User: The target is the bacterial molybdopterin synthase sulfur carrier subunit.

Target sequence: MKLHVQLFAVAKERLGTSQVAVELPEGASLGQLRAALAEFYPPLREVLRHARLAVNNEYAAESTPLAAGAEVAIIPPVSGG

Starting minibinder: QNVAEAWSELLQNPEGRRLALETLEDFKEVRREGKSPFIKILVKVFFEIFESYGVDVSGVSDEELENFLASL

In silico complex, binder last:
Amino acid sequence: MKLHVQLFAVAKERLGTSQVAVELPEGASLGQLRAALAEFYPPLREVLRHARLAVNNEYAAESTPLAAGAEVAIIPPVSGG
Amino acid sequence: QNVAEAWSELLQNPEGRRLALETLEDFKEVRREGKSPFIKILVKVFFEIFESYGVDVSGVSDEELENFLASL
Repeated sequence: MKLHVQLFAVAKERLGTSQVAVELPEGASLGQLRAALAEFYPPLREVLRHARLAVNNEYAAESTPLAAGAEVAIIPPVSGG
Repeated sequence: QNVAEAWSELLQNPEGRRLALETLEDFKEVRREGKSPFIKILVKVFFEIFESYGVDVSGVSDEELENFLASL
């Protein structure tokens, strides 16, 4: 299945685009998506170490299975003072 | 305190201002492109930003924040 991943903030800046695509096996987990993003988009590697991933408007666990058409975003960490 | 006061307080911190305005740009882009599935997560991100910088938003609903951000 092909997934489109929305990029925000530093992730968007690092890649120069607001969206990227990743091919994964059917039923792949969010954790597998995180690993694939780091592999295929090296500029995201540091961001992905600390970023949270959102699926369909909600933060989700790494074990969450993904379906075709899932709306996925990388949410970079928020810094506190 | 109301959402407008919280926003003004956040913007007084230089790093908080930078992050808030960067995230606002993302929010506006999502709205312009009709990508409604990302609106609610960005609202949650704004709450996290406020909390990270110690700005009290306990009396602000998700809808109030979303409407305020849309007004900017």

Expert: All structures and binding changes discussed here are computational predictions, unconfirmed by measurement.

User: What happens with Asp26 to Glu in the binder's second helix?

Expert: Computed binding goes down. Asp26 rests against target Phe8, hydrogen bonds to the backbone of Ala9 and forms a salt bridge with Lys12. Glu keeps the charge, so its extra methylene may spoil the fit, although the variant cannot be placed reliably enough to tell. The starting design remains the current lead.

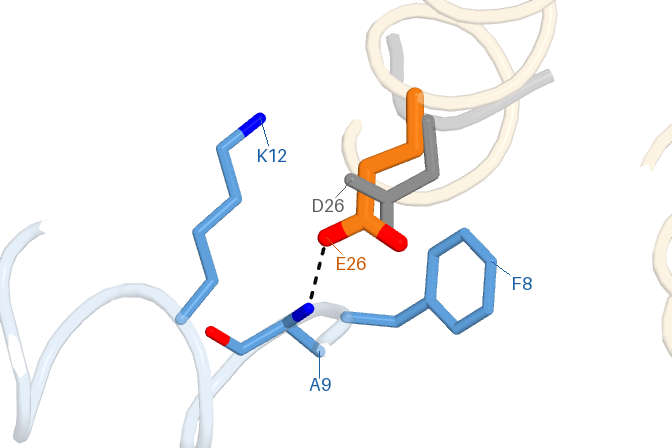
Asp26 to Glu, with the old side chain in gray, the new one in orange and target Phe8, Ala9 and Lys12 in blue. Dashes in these pictures mark polar contacts in a single prediction; the text goes by what most predictions agree on, which may be fewer bonds.

User: What about Leu19 to Lys, in the same helix?

Expert: This is predicted to be tolerated. Both side chains lie against target Val78, suggesting that lysine's hydrocarbon stem can stand in for leucine. The current lead keeps Leu19.

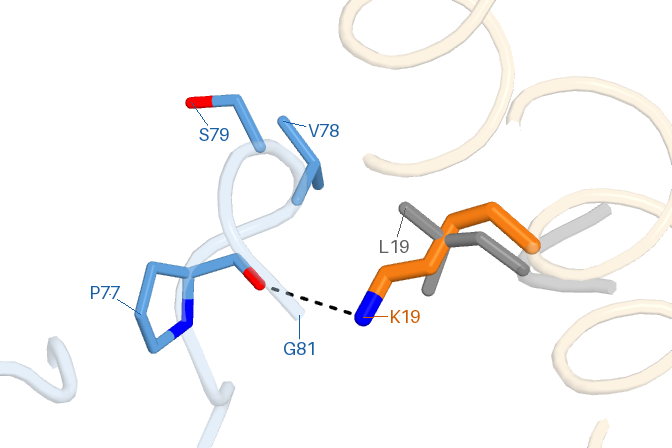
Leu19 to Lys, with target Pro77, Val78, Ser79 and Gly81.

User: And Glu22 to Ile, one turn along?

Expert: Computed binding holds about level, so the mutation is not kept. Glu22 touches target Ala9 and sits near the negative Glu13. Ile preserves the Ala9 contact and removes the like-charge pairing, which apparently is not enough to help.

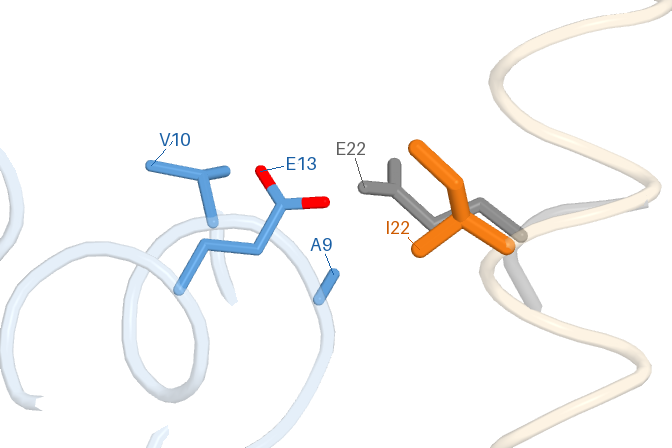
Glu22 to Ile beside target Ala9, Val10 and Glu13.

User: How does Glu29 to Val fare?

Expert: It is predicted to be tolerated, leaving the current lead as it is. Helix 2 gives up a salt bridge to target Lys12, while binder Ser36 and Pro37 gain backbone hydrogen bonds with target Asn57. Either the bridge contributes little or the new bonds offset its loss.

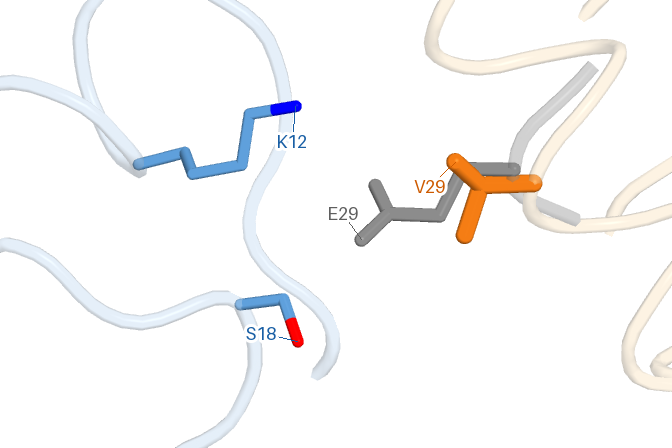
Glu29 to Val, with target Lys12 and Ser18.

User: In the binder's third helix, what does Phe38 to Val do?

Expert: Computed binding goes down sharply, and Phe38 stays. Its ring contacts target Gln6, Phe8, Glu71, Val72 and Ala73, whereas the Val variant has no dependable docked arrangement. A small branched side chain probably cannot cover that patch, even though it is hydrophobic.

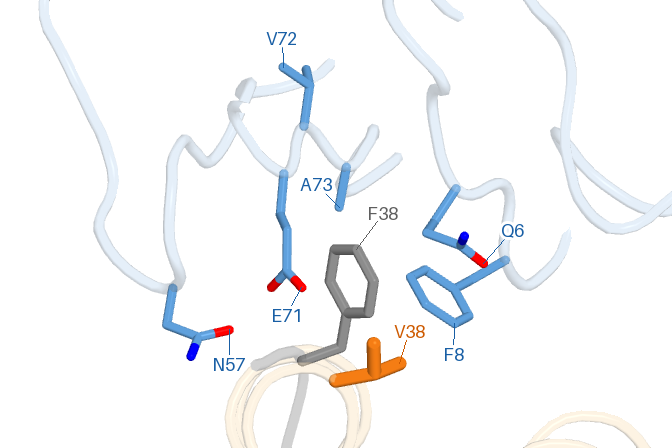
Phe38 to Val among target Gln6, Phe8, Asn57, Glu71, Val72 and Ala73.

User: And Pro37 to Ser, next door?

Expert: The mutation is predicted to be advantageous, and this variant becomes the current lead. Like Pro, Ser makes a backbone hydrogen bond to target Asn57 and sits against Glu71, so the contacts do not explain the gain. A less constrained backbone or a more polar side chain might suit this spot.

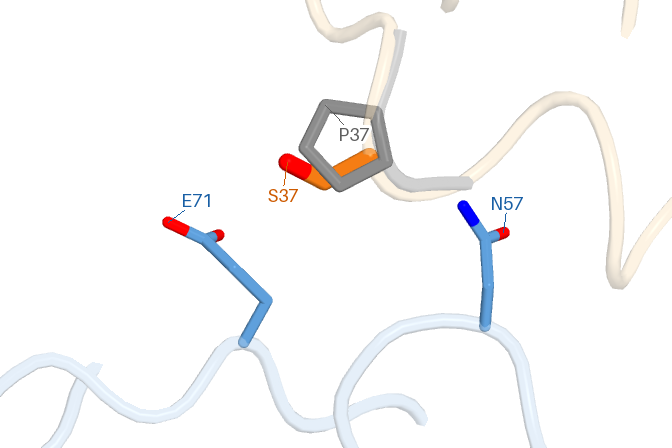
Pro37 to Ser, with target Asn57 and Glu71.

User: What if Glu48 to Arg comes together with Ser52 to Thr?

Expert: Computed binding goes down, and neither helix 3 mutation is kept. Glu48 forms a salt bridge with target Arg52 and both leans on and hydrogen bonds to Tyr59. Arg trades these for contact with target Val78 and brings a positive charge near Arg52. Binder Thr52 meets Val78 more fully than Ser does, and Ser37 adds a backbone bond with target Asn57. The charge reversal is a plausible cause, but this pair does not isolate it.

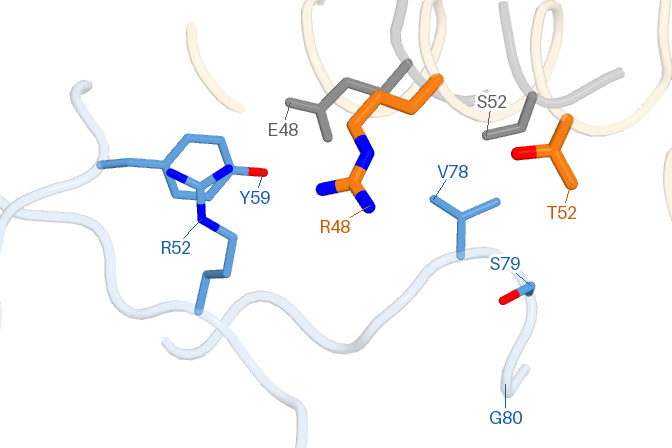
Glu48 to Arg and Ser52 to Thr, with target Arg52, Tyr59, Val78, Ser79 and Gly80.

User: What about Glu48 to Lys alone?

Expert: That is predicted to be damaging, so Glu48 stays. Lys reaches target Val78 but loses the interactions with Arg52 and Tyr59. This single mutation supports the inference that the site prefers a carboxylate, which can both pair with arginine and accept a hydrogen bond from tyrosine.

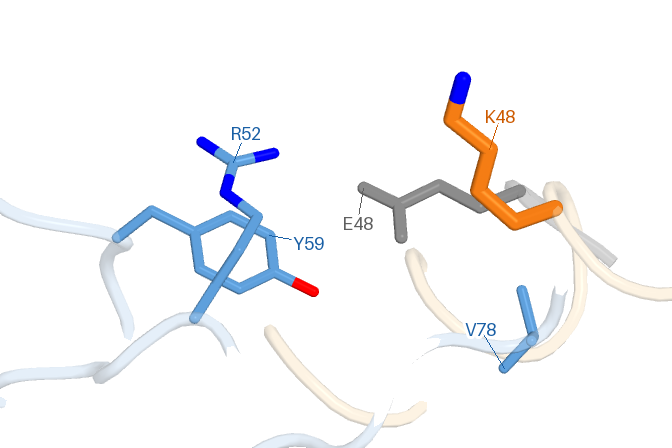
Glu48 to Lys near target Arg52, Tyr59 and Val78.

User: How does Glu29 to Asp compare with the current lead?

Expert: Computed binding is essentially unchanged, and Asp is not adopted. The shorter acid retains the salt bridge to target Lys12, and binder Val45 gains contact with target Ile75. Since Val is also tolerated at position 29, this bridge looks optional.

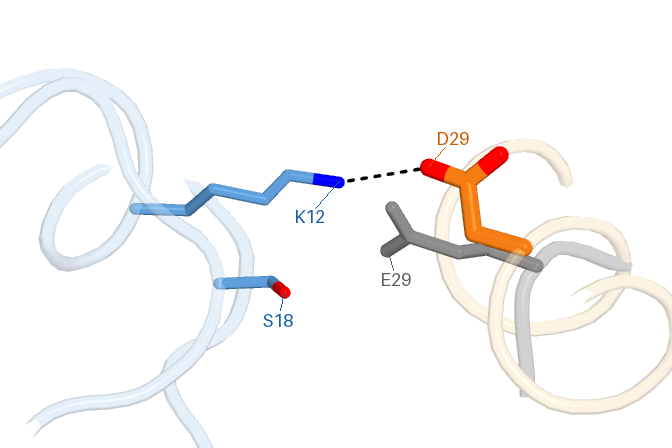
Glu29 to Asp, with target Lys12 and Ser18.

User: What comes of Lys40 to Tyr plus Ile41 to Ser, in helix 3?

Expert: The pair is predicted to be severely damaging and is dropped. Ile41 nestles among target Ala54, Asn57, Glu58, Tyr59 and Ile75, while Ser retains only the backbone hydrogen bond to Asn57. Tyr40 still touches Asn57 but lacks the backbone bond that Lys makes. Elsewhere on the binder, Lys44 and Val45 gain contacts, while Glu22, Asp26 and Glu29 lose some. Removing isoleucine's hydrophobic bulk could explain the result, though the two effects cannot be separated.

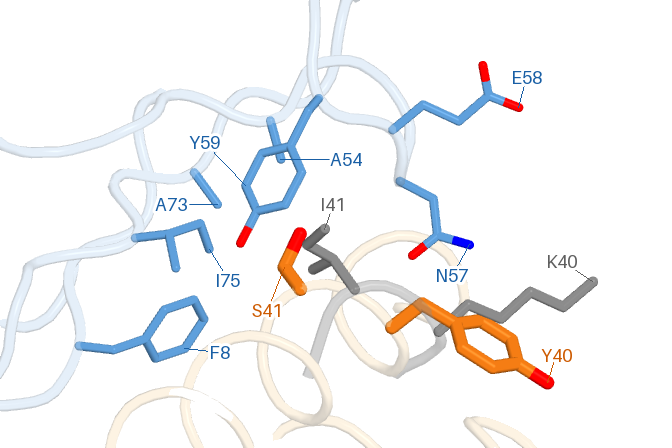
Lys40 to Tyr and Ile41 to Ser, with target residues including Ala54, Asn57, Glu58, Tyr59 and Ile75.

User: And Ile39 to Ser with Glu48 to Phe?

Expert: Computed binding goes down steeply, so the current lead stands. In helix 3, Ile39 only grazes target Asn57, whereas Glu48 engages Arg52 and Tyr59. Phe cannot supply that salt bridge, and Ser might destabilize the helix, but the modelled complex is too uncertain to confirm either idea.

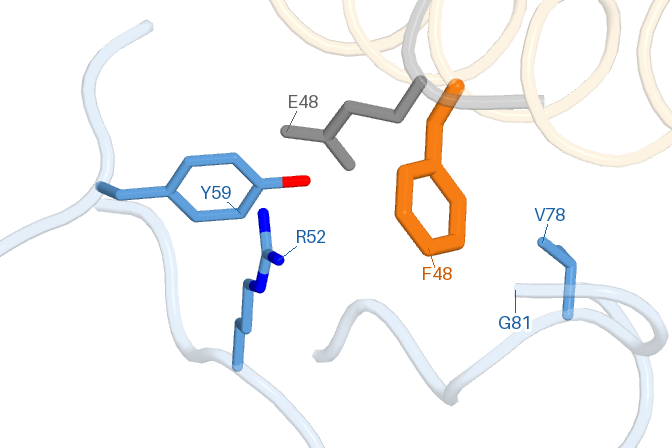
Glu48 to Phe, with target Arg52, Tyr59, Val78 and Gly81.

User: What does Ser52 to Phe do?

Expert: It is predicted to be tolerated, without displacing the current lead. Ser only brushes target Val78 and Gly80, while Phe settles against Val78 and Ser79. Binder Ser37 gains a backbone bond with target Asn57, but Glu48 no longer leans on target Tyr59. Added contact here seems to bring no net benefit.

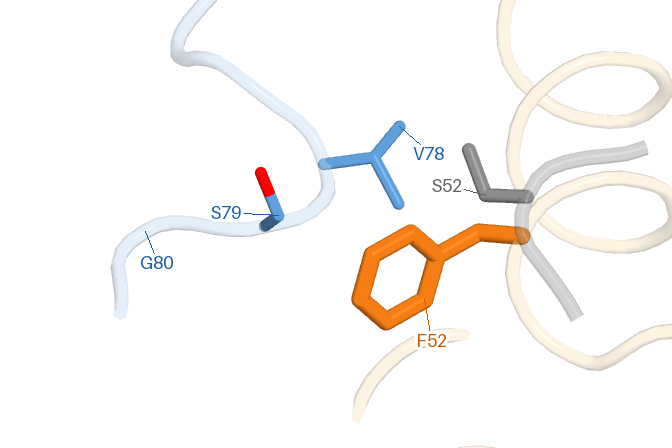
Ser52 to Phe beside target Val78, Ser79 and Gly80.

User: How about Lys40 to Leu together with Val45 to Asp?

Expert: This variant is predicted to be highly damaging and is set aside. Lys40 contacts target Asn57, and Val45, further along helix 3, lightly touches target Tyr59, Ile75 and Val78. No trustworthy placement emerges for the variant. A charge beside those hydrophobic residues may be costly, although Leu40 could also contribute.

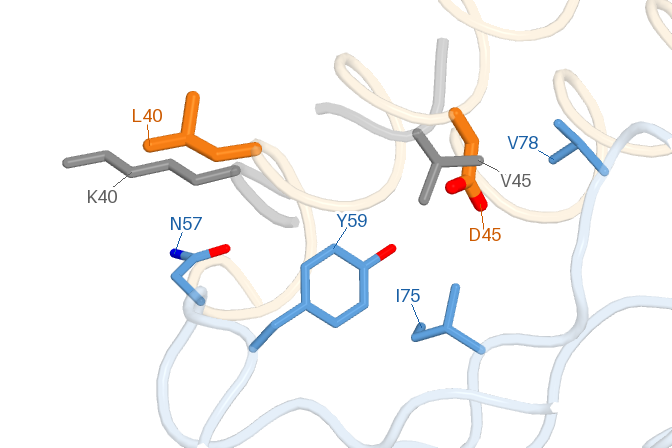
Lys40 to Leu and Val45 to Asp, with target Asn57, Tyr59, Ile75 and Val78.

User: What happens with Glu22 to Met?

Expert: Computed binding goes up, and Met22 joins Ser37 in the current lead. Met keeps the contact with target Ala9 and removes the negative charge near Glu13, while binder Val45 gains contact with target Ile75. Charge relief cannot be the whole explanation, because Ile offers it too. Methionine's longer, flexible chain may fit this surface better.

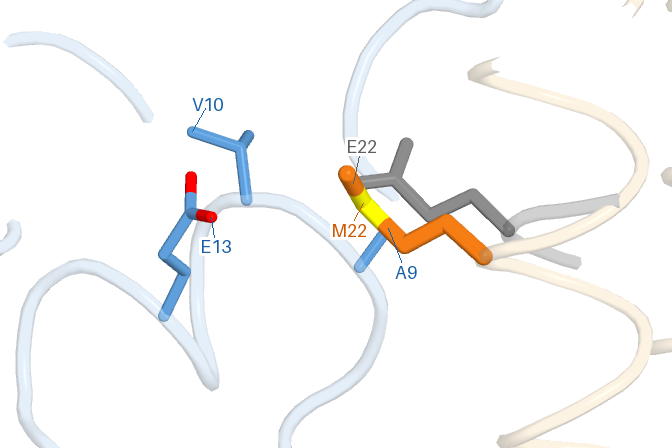
Glu22 to Met, with target Ala9, Val10 and Glu13.

User: And Val30 to Ser, in helix 2?

Expert: Here computed binding goes down, so Val30 is retained. Val sits against target Phe8, which Ser scarcely reaches. Binder Lys35 loses its hydrogen bond to target Gln6, and Ser37 loses its bond to Asn57 and its contact with Glu71. New contacts from binder Met22 and Ser37 do not appear to compensate. The Phe8 ring probably favors a nonpolar neighbor here.

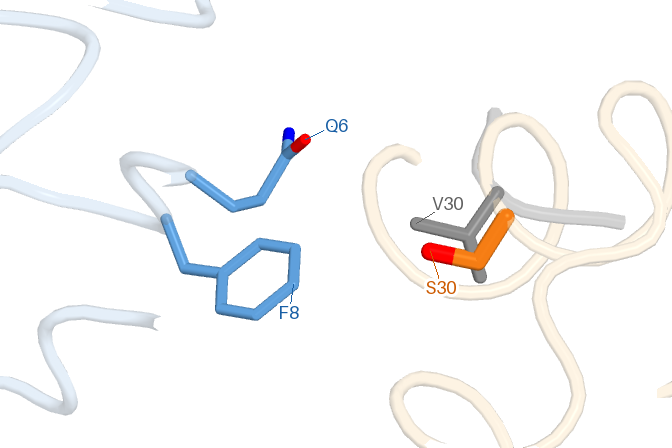
Val30 to Ser near target Gln6 and Phe8.

User: What is the effect of Phe38 to Lys?

Expert: It is predicted to be very damaging and is not carried forward. The ring's broad contact shrinks to a glancing touch on target Gln6, and the binder shifts. Its Leu19 and Ile41 find new contacts, but Asp26 lets go of target Phe8 and Ala9, and Glu29 loses its salt bridge. Together with the Val result, this suggests that Phe38 anchors the binder's orientation.

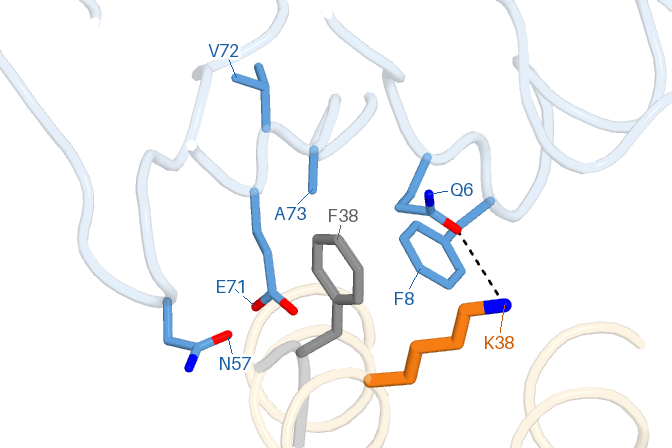
Phe38 to Lys among target Gln6, Phe8, Asn57, Glu71, Val72 and Ala73.

User: What about Thr23 to Trp with Lys40 to Pro?

Expert: Computed binding goes up substantially, making this variant the current lead. Thr23, in helix 2, has no lasting contact with the target, whereas Trp spans its Phe8, Ala9, Ile75, Pro76 and Val78. Pro40 still touches target Asn57 but loses the backbone hydrogen bond, as expected for a residue with no amide hydrogen. Binder Lys44 now bonds to the Asn57 backbone and Ser37 to target Glu71, while Ser37, Phe38 and Ile41 shed some packing. Covering a hydrophobic patch with a large ring is a plausible explanation, but neither mutation is tested alone.

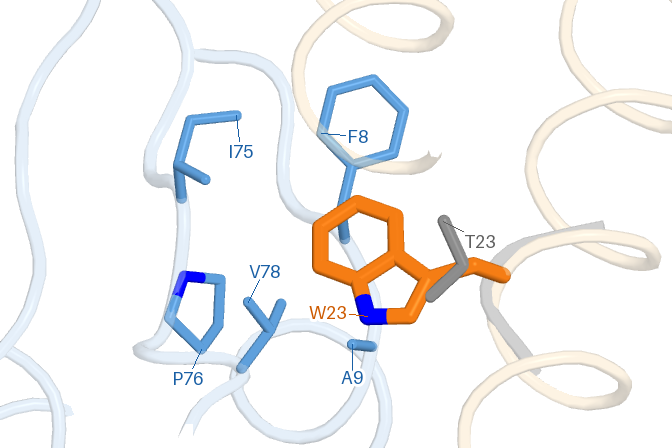
Thr23 to Trp, with target Phe8, Ala9, Ile75, Pro76 and Val78.

User: And Ile39 to Met combined with Glu48 to Val?

Expert: The combination is predicted to be strongly damaging, and neither mutation is kept. Met39, like Ile, hardly reaches target Asn57. Val48 contacts target Val78 in place of Arg52 and Tyr59, and binder Ile41 and Lys44 lose their hydrogen bonds with Asn57. This fits the other replacements of Glu48, though a role for Met39 cannot be excluded.

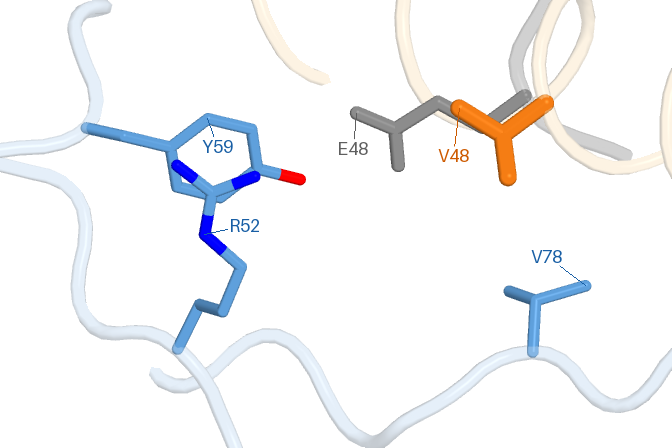
Glu48 to Val, with target Arg52, Tyr59 and Val78.

User: Which design comes out best overall?

Expert: It is the one carrying Glu22 to Met, Thr23 to Trp, Pro37 to Ser and Lys40 to Pro. Its computed binding is far above that of the starting design, and its interface is predicted with confidence.

Final sequence: QNVAEAWSELLQNPEGRRLALMWLEDFKEVRREGKSSFIPILVKVFFEIFESYGVDVSGVSDEELENFLASL

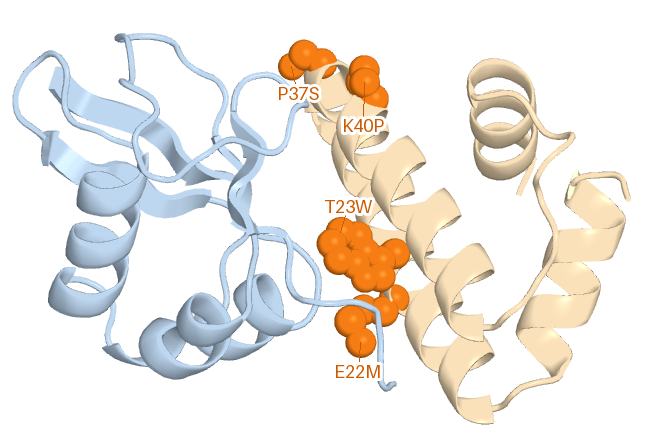
The final complex, with the target in pale blue, the binder in pale orange and the side chains that differ from the start as orange spheres.

User: What does this target want from a binder?

Expert: The predictions favor hydrophobic cover around target Phe8 and Ile75. On the binder, that means an aromatic Phe38, a nonpolar Val30 and, judging from paired mutations, a large Trp23 and a bulky Ile41. Beside target Ala9, Met is preferred to Glu or Ile at position 22.

Around that core, they favor two well-placed acids: the short Asp26 facing target Ala9 and Lys12, and Glu48 facing target Arg52 and Tyr59. A small polar Ser37 suits the area by target Asn57 and Glu71, and Pro40 is accommodated when paired with Trp23. Binder positions 19, 29 and 52 accept the single substitutions tried, without benefit.

The predictions argue against putting a small or charged residue at 38, making 30 polar, lengthening Asp26 or removing the acid at 48. On less direct evidence, they also discourage shrinking Ile41 or placing a negative charge at 45.